Biochemist: One glutamine on a target helix meets three residues of our nanobody at once. The target is the divalent-cation tolerance protein CutA from a Planctomycetales bacterium.

Target sequence: MTEFIELTTTTASEQEARELAQLLVDQRLAACVHISGPIRSIYRWQGELCDAVEFHCSIKSLAAHAAQLMQLIRQAHSYDTPQIIVIPVTDCDPSYAQWWREQVAPDDSR

Starting nanobody: QVQLVESGGGLVQAGGSLRLSCAASGSFKRILAMGWYRQAPGKERELVAAILVDGFKIYADSVKGRFTISRDNAKNTVYLQMNSLKPEDTAVYYCNFYGRFKEGGRTYIQEYWGKGTPVTVSS

In silico complex, binder last:
């Protein structure tokens, strides 16, 4: 298992992405959240082809926090079925990794 | 709209205990996180403890094993039990709350802060 993850989600507006990012960083559940956009999302939902403008959040955290991140994002998110994907980080710069560890709460879930 | 009312601070000798409480009132759709931050003179405000919507608890390393966060959902109240207090725990402690709201067809997250309650730990 890798120590670090990138978790991604999309939001309907930049303001929603910024509000989510602030929550996650303030709770020490993310070291950093990159917000990019606008992006164009094309997908099928309930039988219809959708073409939407969204904002992409790239959330840097620990694998140990993945469950808490997914649950909090699901509860905070404006969508009923938000896109939430966890990507393991297989390697990263040692200095950046040290800073990353300092920004997130250590895992002590029990 | 949302008001946070803190209580329980004060002066205590090292090794002693205090229990902070913070009650949230007002209109909100969902509480996402409740917690405590502290700020000592000349220091940045730091997270002490938080409890998330699903009950997951987060603690700063400096307080693990000594402080316990809990909540009463029926009263929208968060508590911080502070045991084995040290002089370095001296700070103003702030209650913090994140809520999810809907207004005008839009969903947003709003944070709220209490006024702070001073805690002084004497040696």
């Amino acid at each position: 298992m890798t120590e670090f993850i990138e978790l991604t989600t999309t939001t309907a507006s930049e303001q929603e992405a910024r509000e989510l990012a602030q929550l996650l960083v303030d709770q020490r559940l993310a070291a950093c959240v990159h917000i990019s956009g606008p992006i164009r999302s094309i997908y099928r939902w309930q039988g219809e082809l959708c073409d939407a403008v969204e904002f992409h959040c790239s959330i840097k955290s620990l694998a140990a926090h993945a469950a808490q991140l997914m649950q909090l994002i699901r509860q905070a998110h404006s969508y009923d079925t938000p896109q939430i994907i966890v990507i393991p980080v297989t390697d990263c710069d040692p200095s950046y990794a040290q800073w990353w560890r300092e920004q997130v709460a250590p895992d002590d879930s029990r | 709209q949302v008001q946070l009312v803190e209580s329980g601070g004060g002066l205590v000798q090292a090794g002693g205990s205090l229990r902070l409480s913070c009650a949230a009132s007002g209109s909100f759709k969902r509480i996402l996180a409740m917690g405590w931050y502290r700020q000592a003179p000349g220091k940045e405000r730091e997270l002490v403890a938080a409890i998330l919507v699903d009950g997951f608890k987060i603690y700063a390393d400096s307080v693990k094993g000594r402080f316990t966060i809990s909540r009463d959902n029926a009263k929208n109240t968060v508590y911080l039990q502070m045991n084995s207090l040290k002089p370095e725990d001296t700070a103003v402690y702030y209650c913090n709350f994140y809520g999810r709201f809907k207004e005008g067809g839009r969903t947003y997250i709003q944070e709220y802060w209490g006024k702070g309650t001073p805690v002084t730990v004497s040696s």

Structural biologist: That is the target's Gln75. All structures and outcomes here are computed predictions, not measurements. Numbering runs sequentially along each chain, with no antibody scheme. Mutations are always in the nanobody, and each mutant is compared with the reference, the best design so far.

Biochemist: Take p.Tyr98Gln, p.Arg100Thr and p.Ile109Val together, all in CDR3.

Structural biologist: Tyr98 rests on the target's Leu23 and hydrogen-bonds to Asp26, Arg100 touches Ala76 and bonds to the His77 backbone, and Ile109 bonds through its backbone to Glu19. The mutant comes out far behind in the prediction. It has no reliable pose, and the three effects cannot be separated.

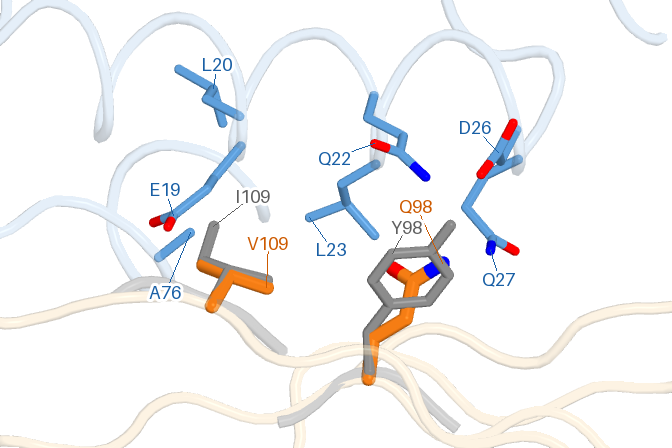
Mutations p.Tyr98Gln and p.Ile109Val are overlaid on the reference pose near target Glu19, Leu23 and Asp26, with old side chains gray, new ones orange and target residues blue. Throughout, dashed lines are the polar contacts of just the one model drawn; some don't hold up in repeat predictions, and the text doesn't count them.

Biochemist: And p.Arg100Tyr alone?

Structural biologist: Replacing the arginine beside the target's Ala76 and His77 is predicted to be very harmful. No convincing complex emerges. Backbone carbonyls at this helix end probably suit a flexible cation better than a rigid ring.

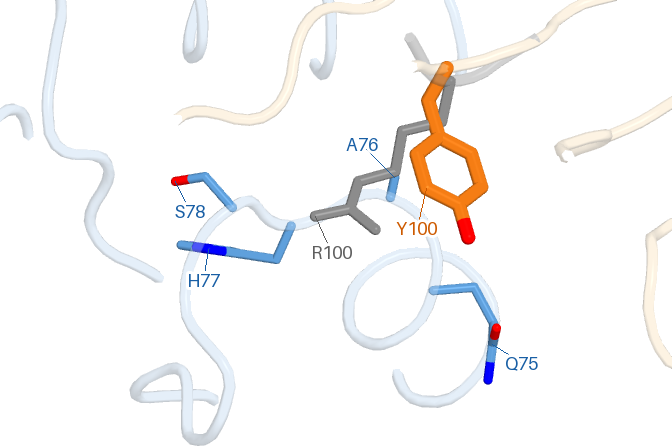
Mutation p.Arg100Tyr is overlaid on the reference pose near target Ala76 and His77.

Biochemist: What about p.Arg30Ile in CDR1 with p.Leu52Glu in CDR2?

Structural biologist: Arg30 hydrogen-bonds to both side chain and backbone of the target's Gln75, while Leu52 lies against Leu29. The pair is expected to reduce affinity sharply. Its placement is uncertain, but lost hydrogen bonds or a charge beside leucine could be responsible.

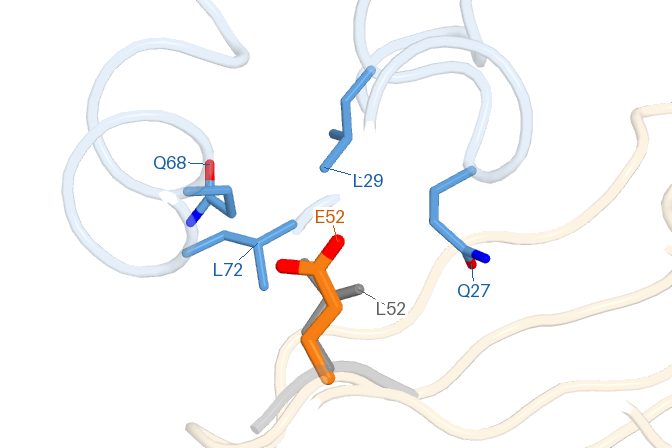
Mutation p.Leu52Glu is overlaid on the reference pose near target Gln27 and Leu29.

Biochemist: What does p.Val53Gly do?

Structural biologist: Val53, in CDR2, leans on the target's Gln75. The mutation is predicted to be helpful and enters the reference. Glycine makes no steady contact, although the nanobody's Ile109 now reaches Ala76. The loop may settle more freely, but local contacts don't explain the gain.

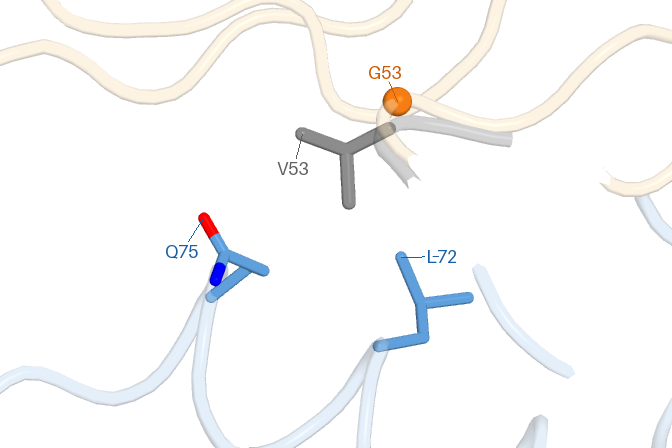
Mutation p.Val53Gly is shown with target Leu72 and Gln75.

Biochemist: How about p.Leu32Tyr in CDR1?

Structural biologist: Leu32 nestles among the target's Leu23, Leu72, Gln75 and Ala76. Tyrosine falls far behind in the prediction, without a dependable pose. Its ring is probably too bulky for this largely nonpolar patch.

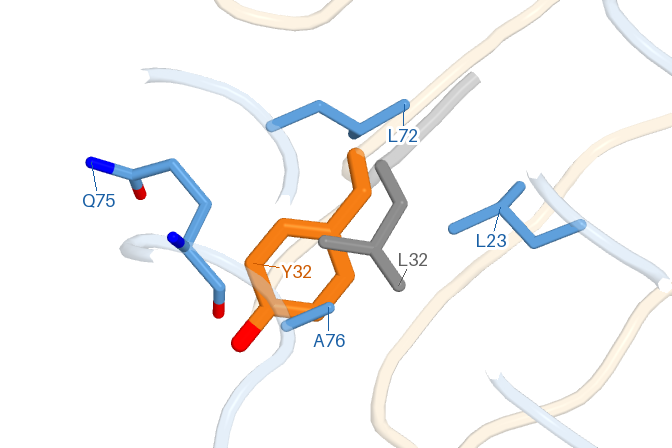
Mutation p.Leu32Tyr is overlaid on the reference pose near target Leu23 and Leu72.

Biochemist: And p.Tyr98Met with p.Arg100Leu?

Structural biologist: Tyr98 now bonds to the target's Gln22 and Asp26, and Arg100 still bonds to the His77 backbone. A large loss of affinity is expected. The complex is poorly defined, plausibly because neither new side chain can donate a hydrogen bond, or because the aromatic ring is gone.

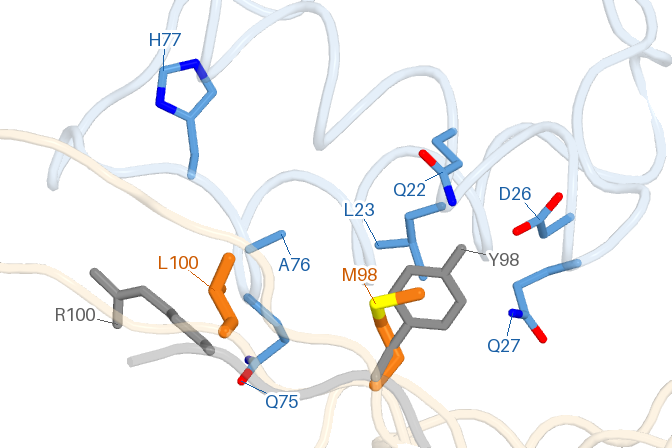
Mutations p.Tyr98Met and p.Arg100Leu are overlaid on the reference pose near target Asp26 and His77.

Biochemist: Consider p.Arg30Lys, p.Tyr98Ile and p.Tyr108Leu.

Structural biologist: Arg30 holds the target's Gln75, Tyr98 covers Leu23 and Asp26, and Tyr108 in CDR3 only grazes Glu19. Together they are predicted to be very harmful, with no trustworthy pose. Branched isoleucine may replace a flat ring poorly, though no mutation is isolated.

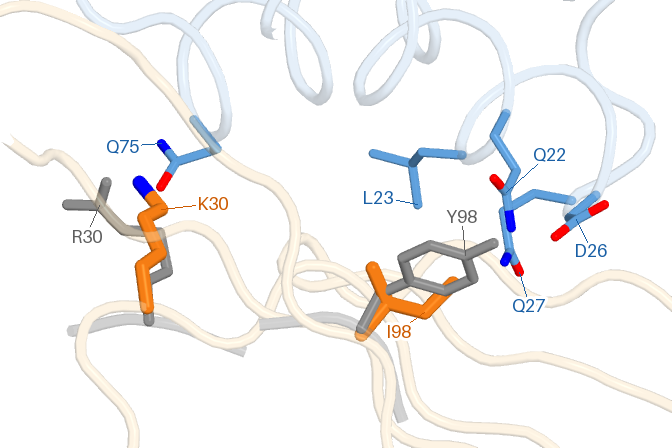
Mutations p.Tyr98Ile and p.Arg30Lys are overlaid on the reference pose near target Asp26 and Gln75.

Biochemist: What happens with p.Ile58Asp?

Structural biologist: Ile58, in CDR2, lies against the target's Gln27 and Leu29. Aspartate is expected to enhance affinity and is carried forward. It forms a salt bridge with the target's Arg28, which also gains a bond to the nanobody's Tyr59 backbone. Charge pairing probably outweighs the lost packing and the loss of Arg30's bond to the Gln75 backbone.

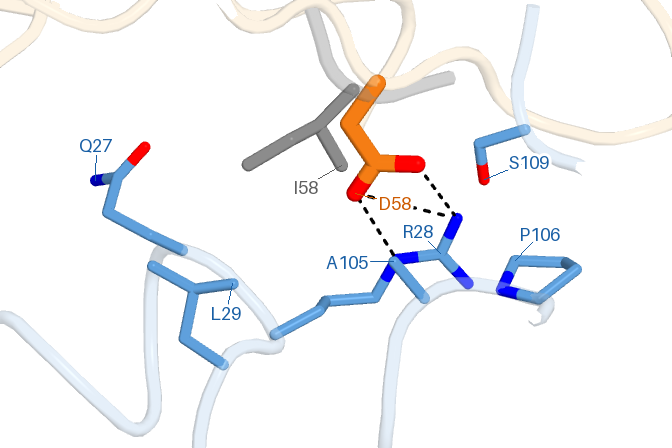
Mutation p.Ile58Asp is shown with target Gln27, Arg28 and Leu29.

Biochemist: And p.Leu32Pro?

Structural biologist: Leu32 still occupies the patch around the target's Leu23 and Ala76. Proline comes out far behind in the prediction, with no settled pose. It lacks leucine's reach and may distort the CDR1 backbone.

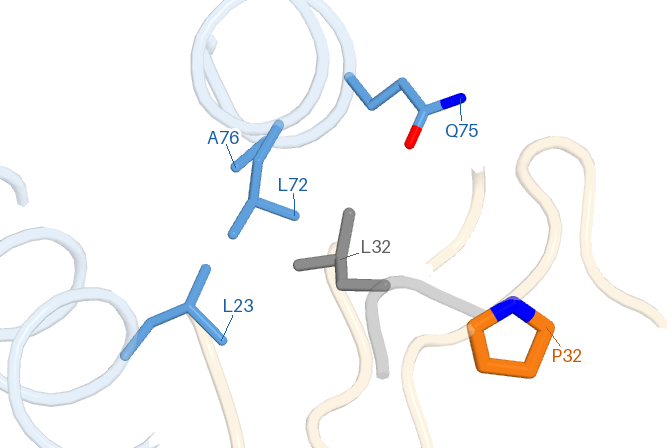
Mutation p.Leu32Pro is overlaid on the reference pose near target Leu23 and Ala76.

Biochemist: What about p.Leu32Arg with p.Asp54Glu?

Structural biologist: Leu32 has the same neighbors, and Asp54 in CDR2 touches the target's Gln71. This pair is expected to reduce affinity greatly. No reliable contacts can be read, but burying a charge among leucines could be costly, and the longer acid may contribute.

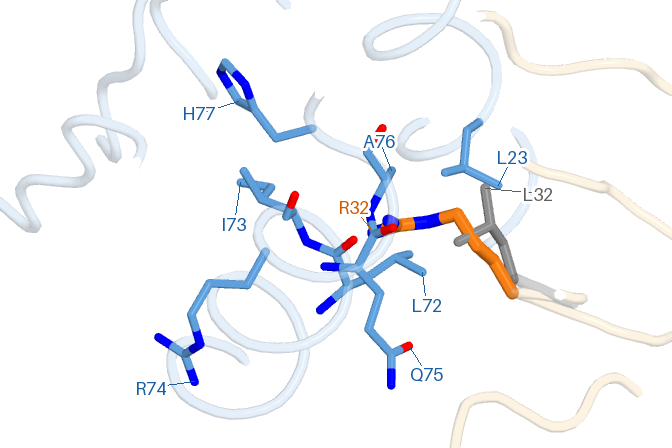
Mutation p.Leu32Arg is overlaid on the reference pose near target Leu23, Leu72 and Gln75.

Biochemist: How does p.Ile109Leu fare?

Structural biologist: Ile109 contacts the target's Glu19, Leu20 and Ala76. Its isomer is predicted to be very harmful. Leucine keeps the backbone bond to Glu19 but loses Leu20, and the nanobody's Leu32 loses Leu72. The position of the branch seems to matter, beyond hydrophobicity alone.

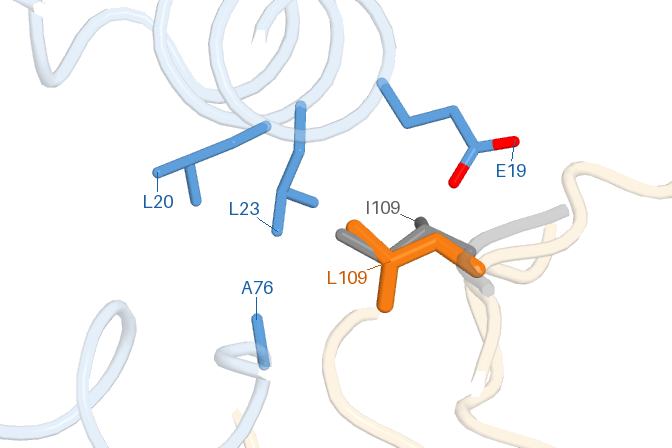
Mutation p.Ile109Leu is shown with target Glu19, Leu20 and Ala76.

Biochemist: And p.Arg100Lys with p.Tyr108His?

Structural biologist: In this reference Arg100 merely rests on the target's Ala76, and Tyr108 brushes Glu19. The mutant comes out ahead in the prediction and becomes the reference. Lys100 bonds to the backbones of Gln75 and His77, His108 remains peripheral, and Ile109 gains the target's Leu23. Lysine's ammonium group may fit those carbonyls well, but histidine's share is unknown.

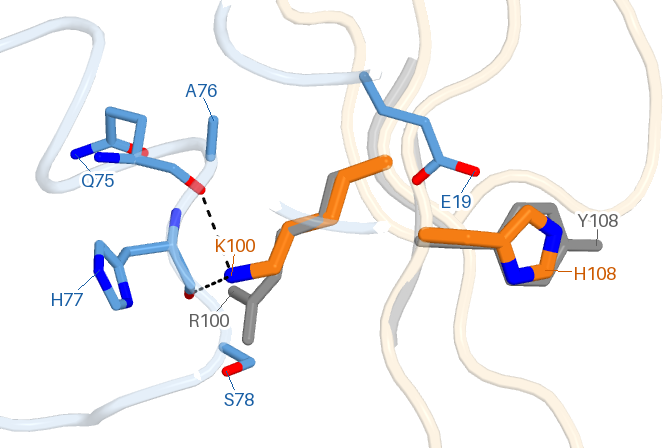
Mutations p.Arg100Lys and p.Tyr108His are shown with target Glu19, Gln75 and His77.

Biochemist: What does p.Asp54Thr do?

Structural biologist: Asp54 touches only the target's Gln71. Threonine is predicted to be harmless but no better, so the reference stays. It adds a hydrogen bond to Gln68 and contact with Leu72. Exposed polar groups already bond to water, which may explain why these additions bring no gain.

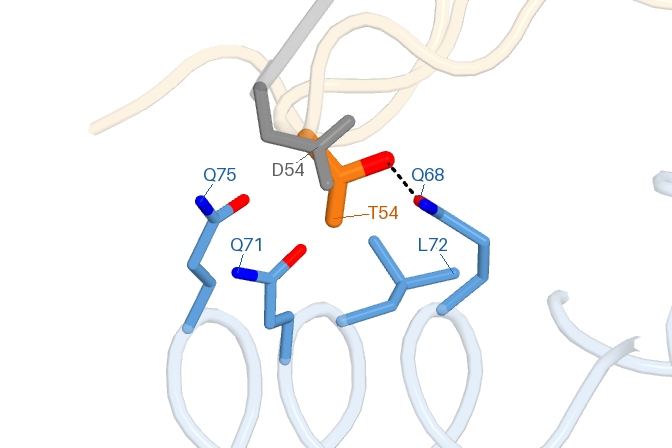
Mutation p.Asp54Thr is shown with target Gln68, Gln71 and Leu72.

Biochemist: Suppose p.Asp54Thr comes with p.Gly53Val and p.Phe56Trp.

Structural biologist: Within CDR2, Gly53 has no steady partner, Asp54 meets the target's Gln71, and Phe56 touches Gln68 and Ser109. The trio is expected to enhance affinity, and all three are kept. Val53 regains Gln75, Thr54 bonds to Gln68, and Trp56 spans Leu29, Gln68, Ala105 and Arg110. The nanobody's Arg30 also recovers its bond to the Gln75 backbone. The larger ring may bridge the target's helix and loops, although no mutant tests it alone.

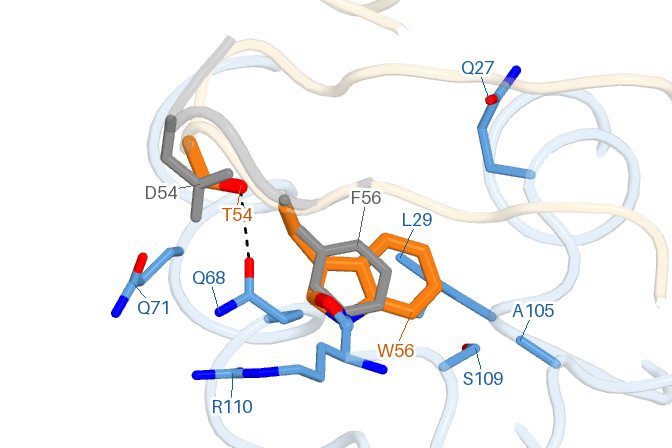
Mutations p.Phe56Trp and p.Asp54Thr are shown with target Leu29, Gln68, Ala105 and Arg110.

Biochemist: Now p.Lys57Tyr, p.Asp58Leu and p.Ile109Lys?

Structural biologist: Lys57 in CDR2 skims the target's Ser109 and Arg110, Asp58 pairs with Arg28, and Ile109 lies on Glu19, Leu20 and Leu23. The prediction puts this mutant far behind, with no credible pose. Removing the salt bridge and placing a charge against leucines are both plausible causes.

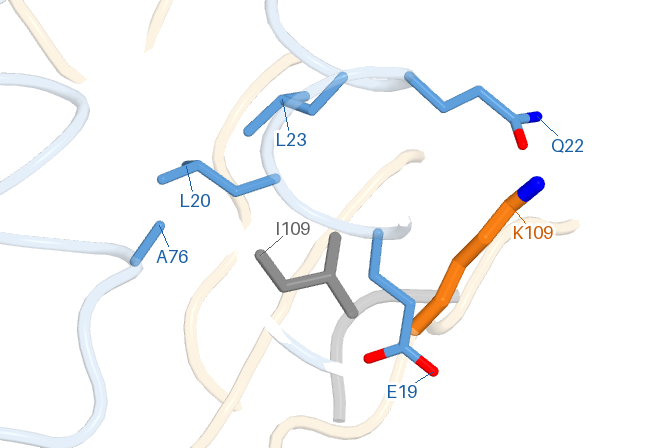
Mutation p.Ile109Lys is overlaid on the reference pose near target Glu19, Leu20 and Leu23.

Biochemist: What about p.Leu32Ile?

Structural biologist: Leu32 currently touches the target's Gln75 and Ala76. Isoleucine is predicted to be harmful, though less drastically than the other replacements here. It keeps both contacts and adds Leu23, while the nanobody's Ile109 shifts from Leu23 to Ala76. The two side chains may compete for space, but the contacts give no clear answer.

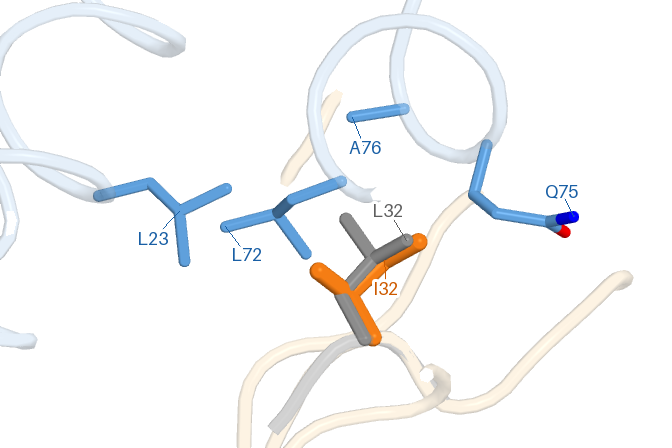
Mutation p.Leu32Ile is shown with target Leu23, Gln75 and Ala76.

Biochemist: And p.Ile109Ala?

Structural biologist: Ile109 covers the target's Leu20 and Leu23 and bonds to Glu19. Alanine is expected to reduce affinity substantially. It retains only a touch on Glu19, while the nanobody's Tyr98 and framework Tyr37 lose their hydrogen bonds to the target. Isoleucine probably helps seat the whole surface along this helix.

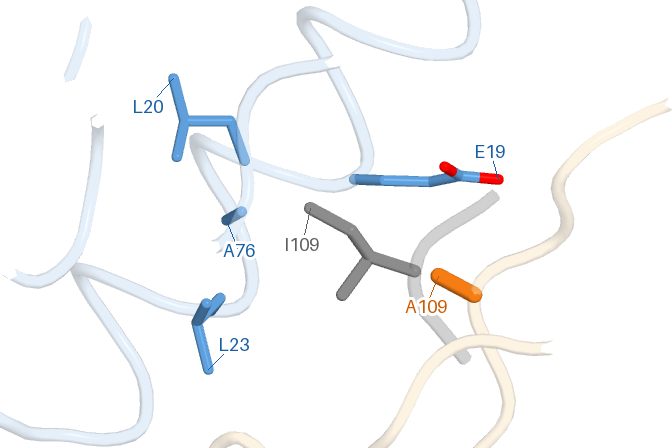
Mutation p.Ile109Ala is shown with target Glu19, Leu20 and Leu23.

Biochemist: How about p.Tyr98Gln with p.Ile109Thr?

Structural biologist: Both original residues touch the target's Leu23, with Tyr98 bonding to Gln22 and Asp26, and Ile109 to Glu19. The pair lands far behind in the prediction. Gln98 bonds to Asp26 and Gln27, and Thr109 keeps Glu19 but loses both leucines. Polar contacts apparently cannot replace the nonpolar bulk.

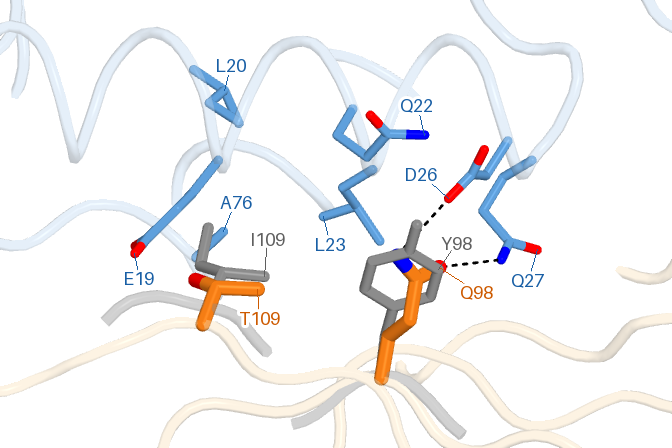
Mutations p.Tyr98Gln and p.Ile109Thr are shown with target Glu19, Leu23, Asp26 and Gln27.

Biochemist: What does p.Tyr98Phe do?

Structural biologist: Tyr98 hydrogen-bonds to the target's Gln22 and Asp26. Removing its hydroxyl is predicted to be harmless, with no gain, so tyrosine stays. Phenylalanine loses both bonds but lies against Gln22, Leu23 and Asp26, suggesting that the ring matters more than the hydroxyl.

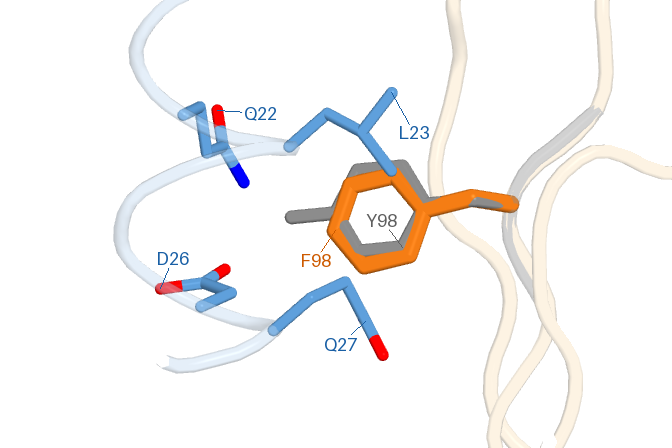
Mutation p.Tyr98Phe is shown with target Gln22, Leu23 and Asp26.

Biochemist: Which design is best overall?

Structural biologist: The one carrying p.Asp54Thr, p.Phe56Trp, p.Ile58Asp, p.Arg100Lys and p.Tyr108His, with Val53 restored. It comes out far ahead of the start in the prediction. Its confidently modelled interface also includes a salt bridge from framework Lys64 to the target's Asp108.

Final nanobody: QVQLVESGGGLVQAGGSLRLSCAASGSFKRILAMGWYRQAPGKERELVAAILVTGWKDYADSVKGRFTISRDNAKNTVYLQMNSLKPEDTAVYYCNFYGKFKEGGRTHIQEYWGKGTPVTVSS

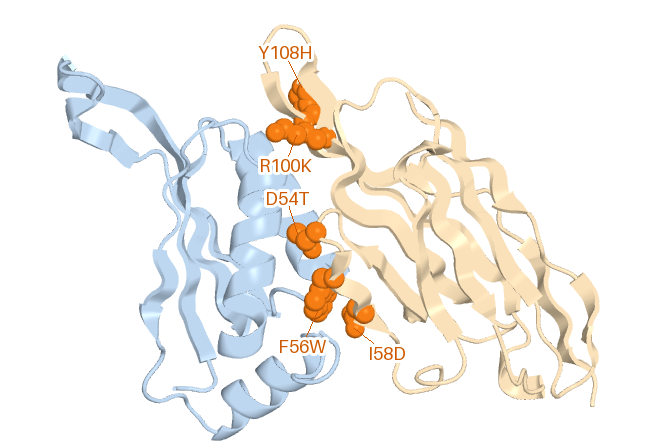
The final complex shows the target in pale blue and the nanobody in pale orange, with side chains that differ from the start as orange spheres.

Biochemist: So what does this target want from a binder?

Structural biologist: The predictions favor precisely shaped nonpolar side chains against its helices: leucine at nanobody position 32, isoleucine at 109 and an aromatic ring at 98. Around these, they favor aspartate at 58 facing the target's Arg28, and a flexible cation at 100 near the backbone of Gln75 to His77. The nanobody's Arg30 and Trp56 belong to the preferred design, although they change only in combinations, while position 54 accepts aspartate or threonine.

They argue against tyrosine at 100, against bulk, charge or proline at 32, and against small or polar residues at 109. At both 32 and 109, even exchanging leucine and isoleucine is expected to reduce affinity.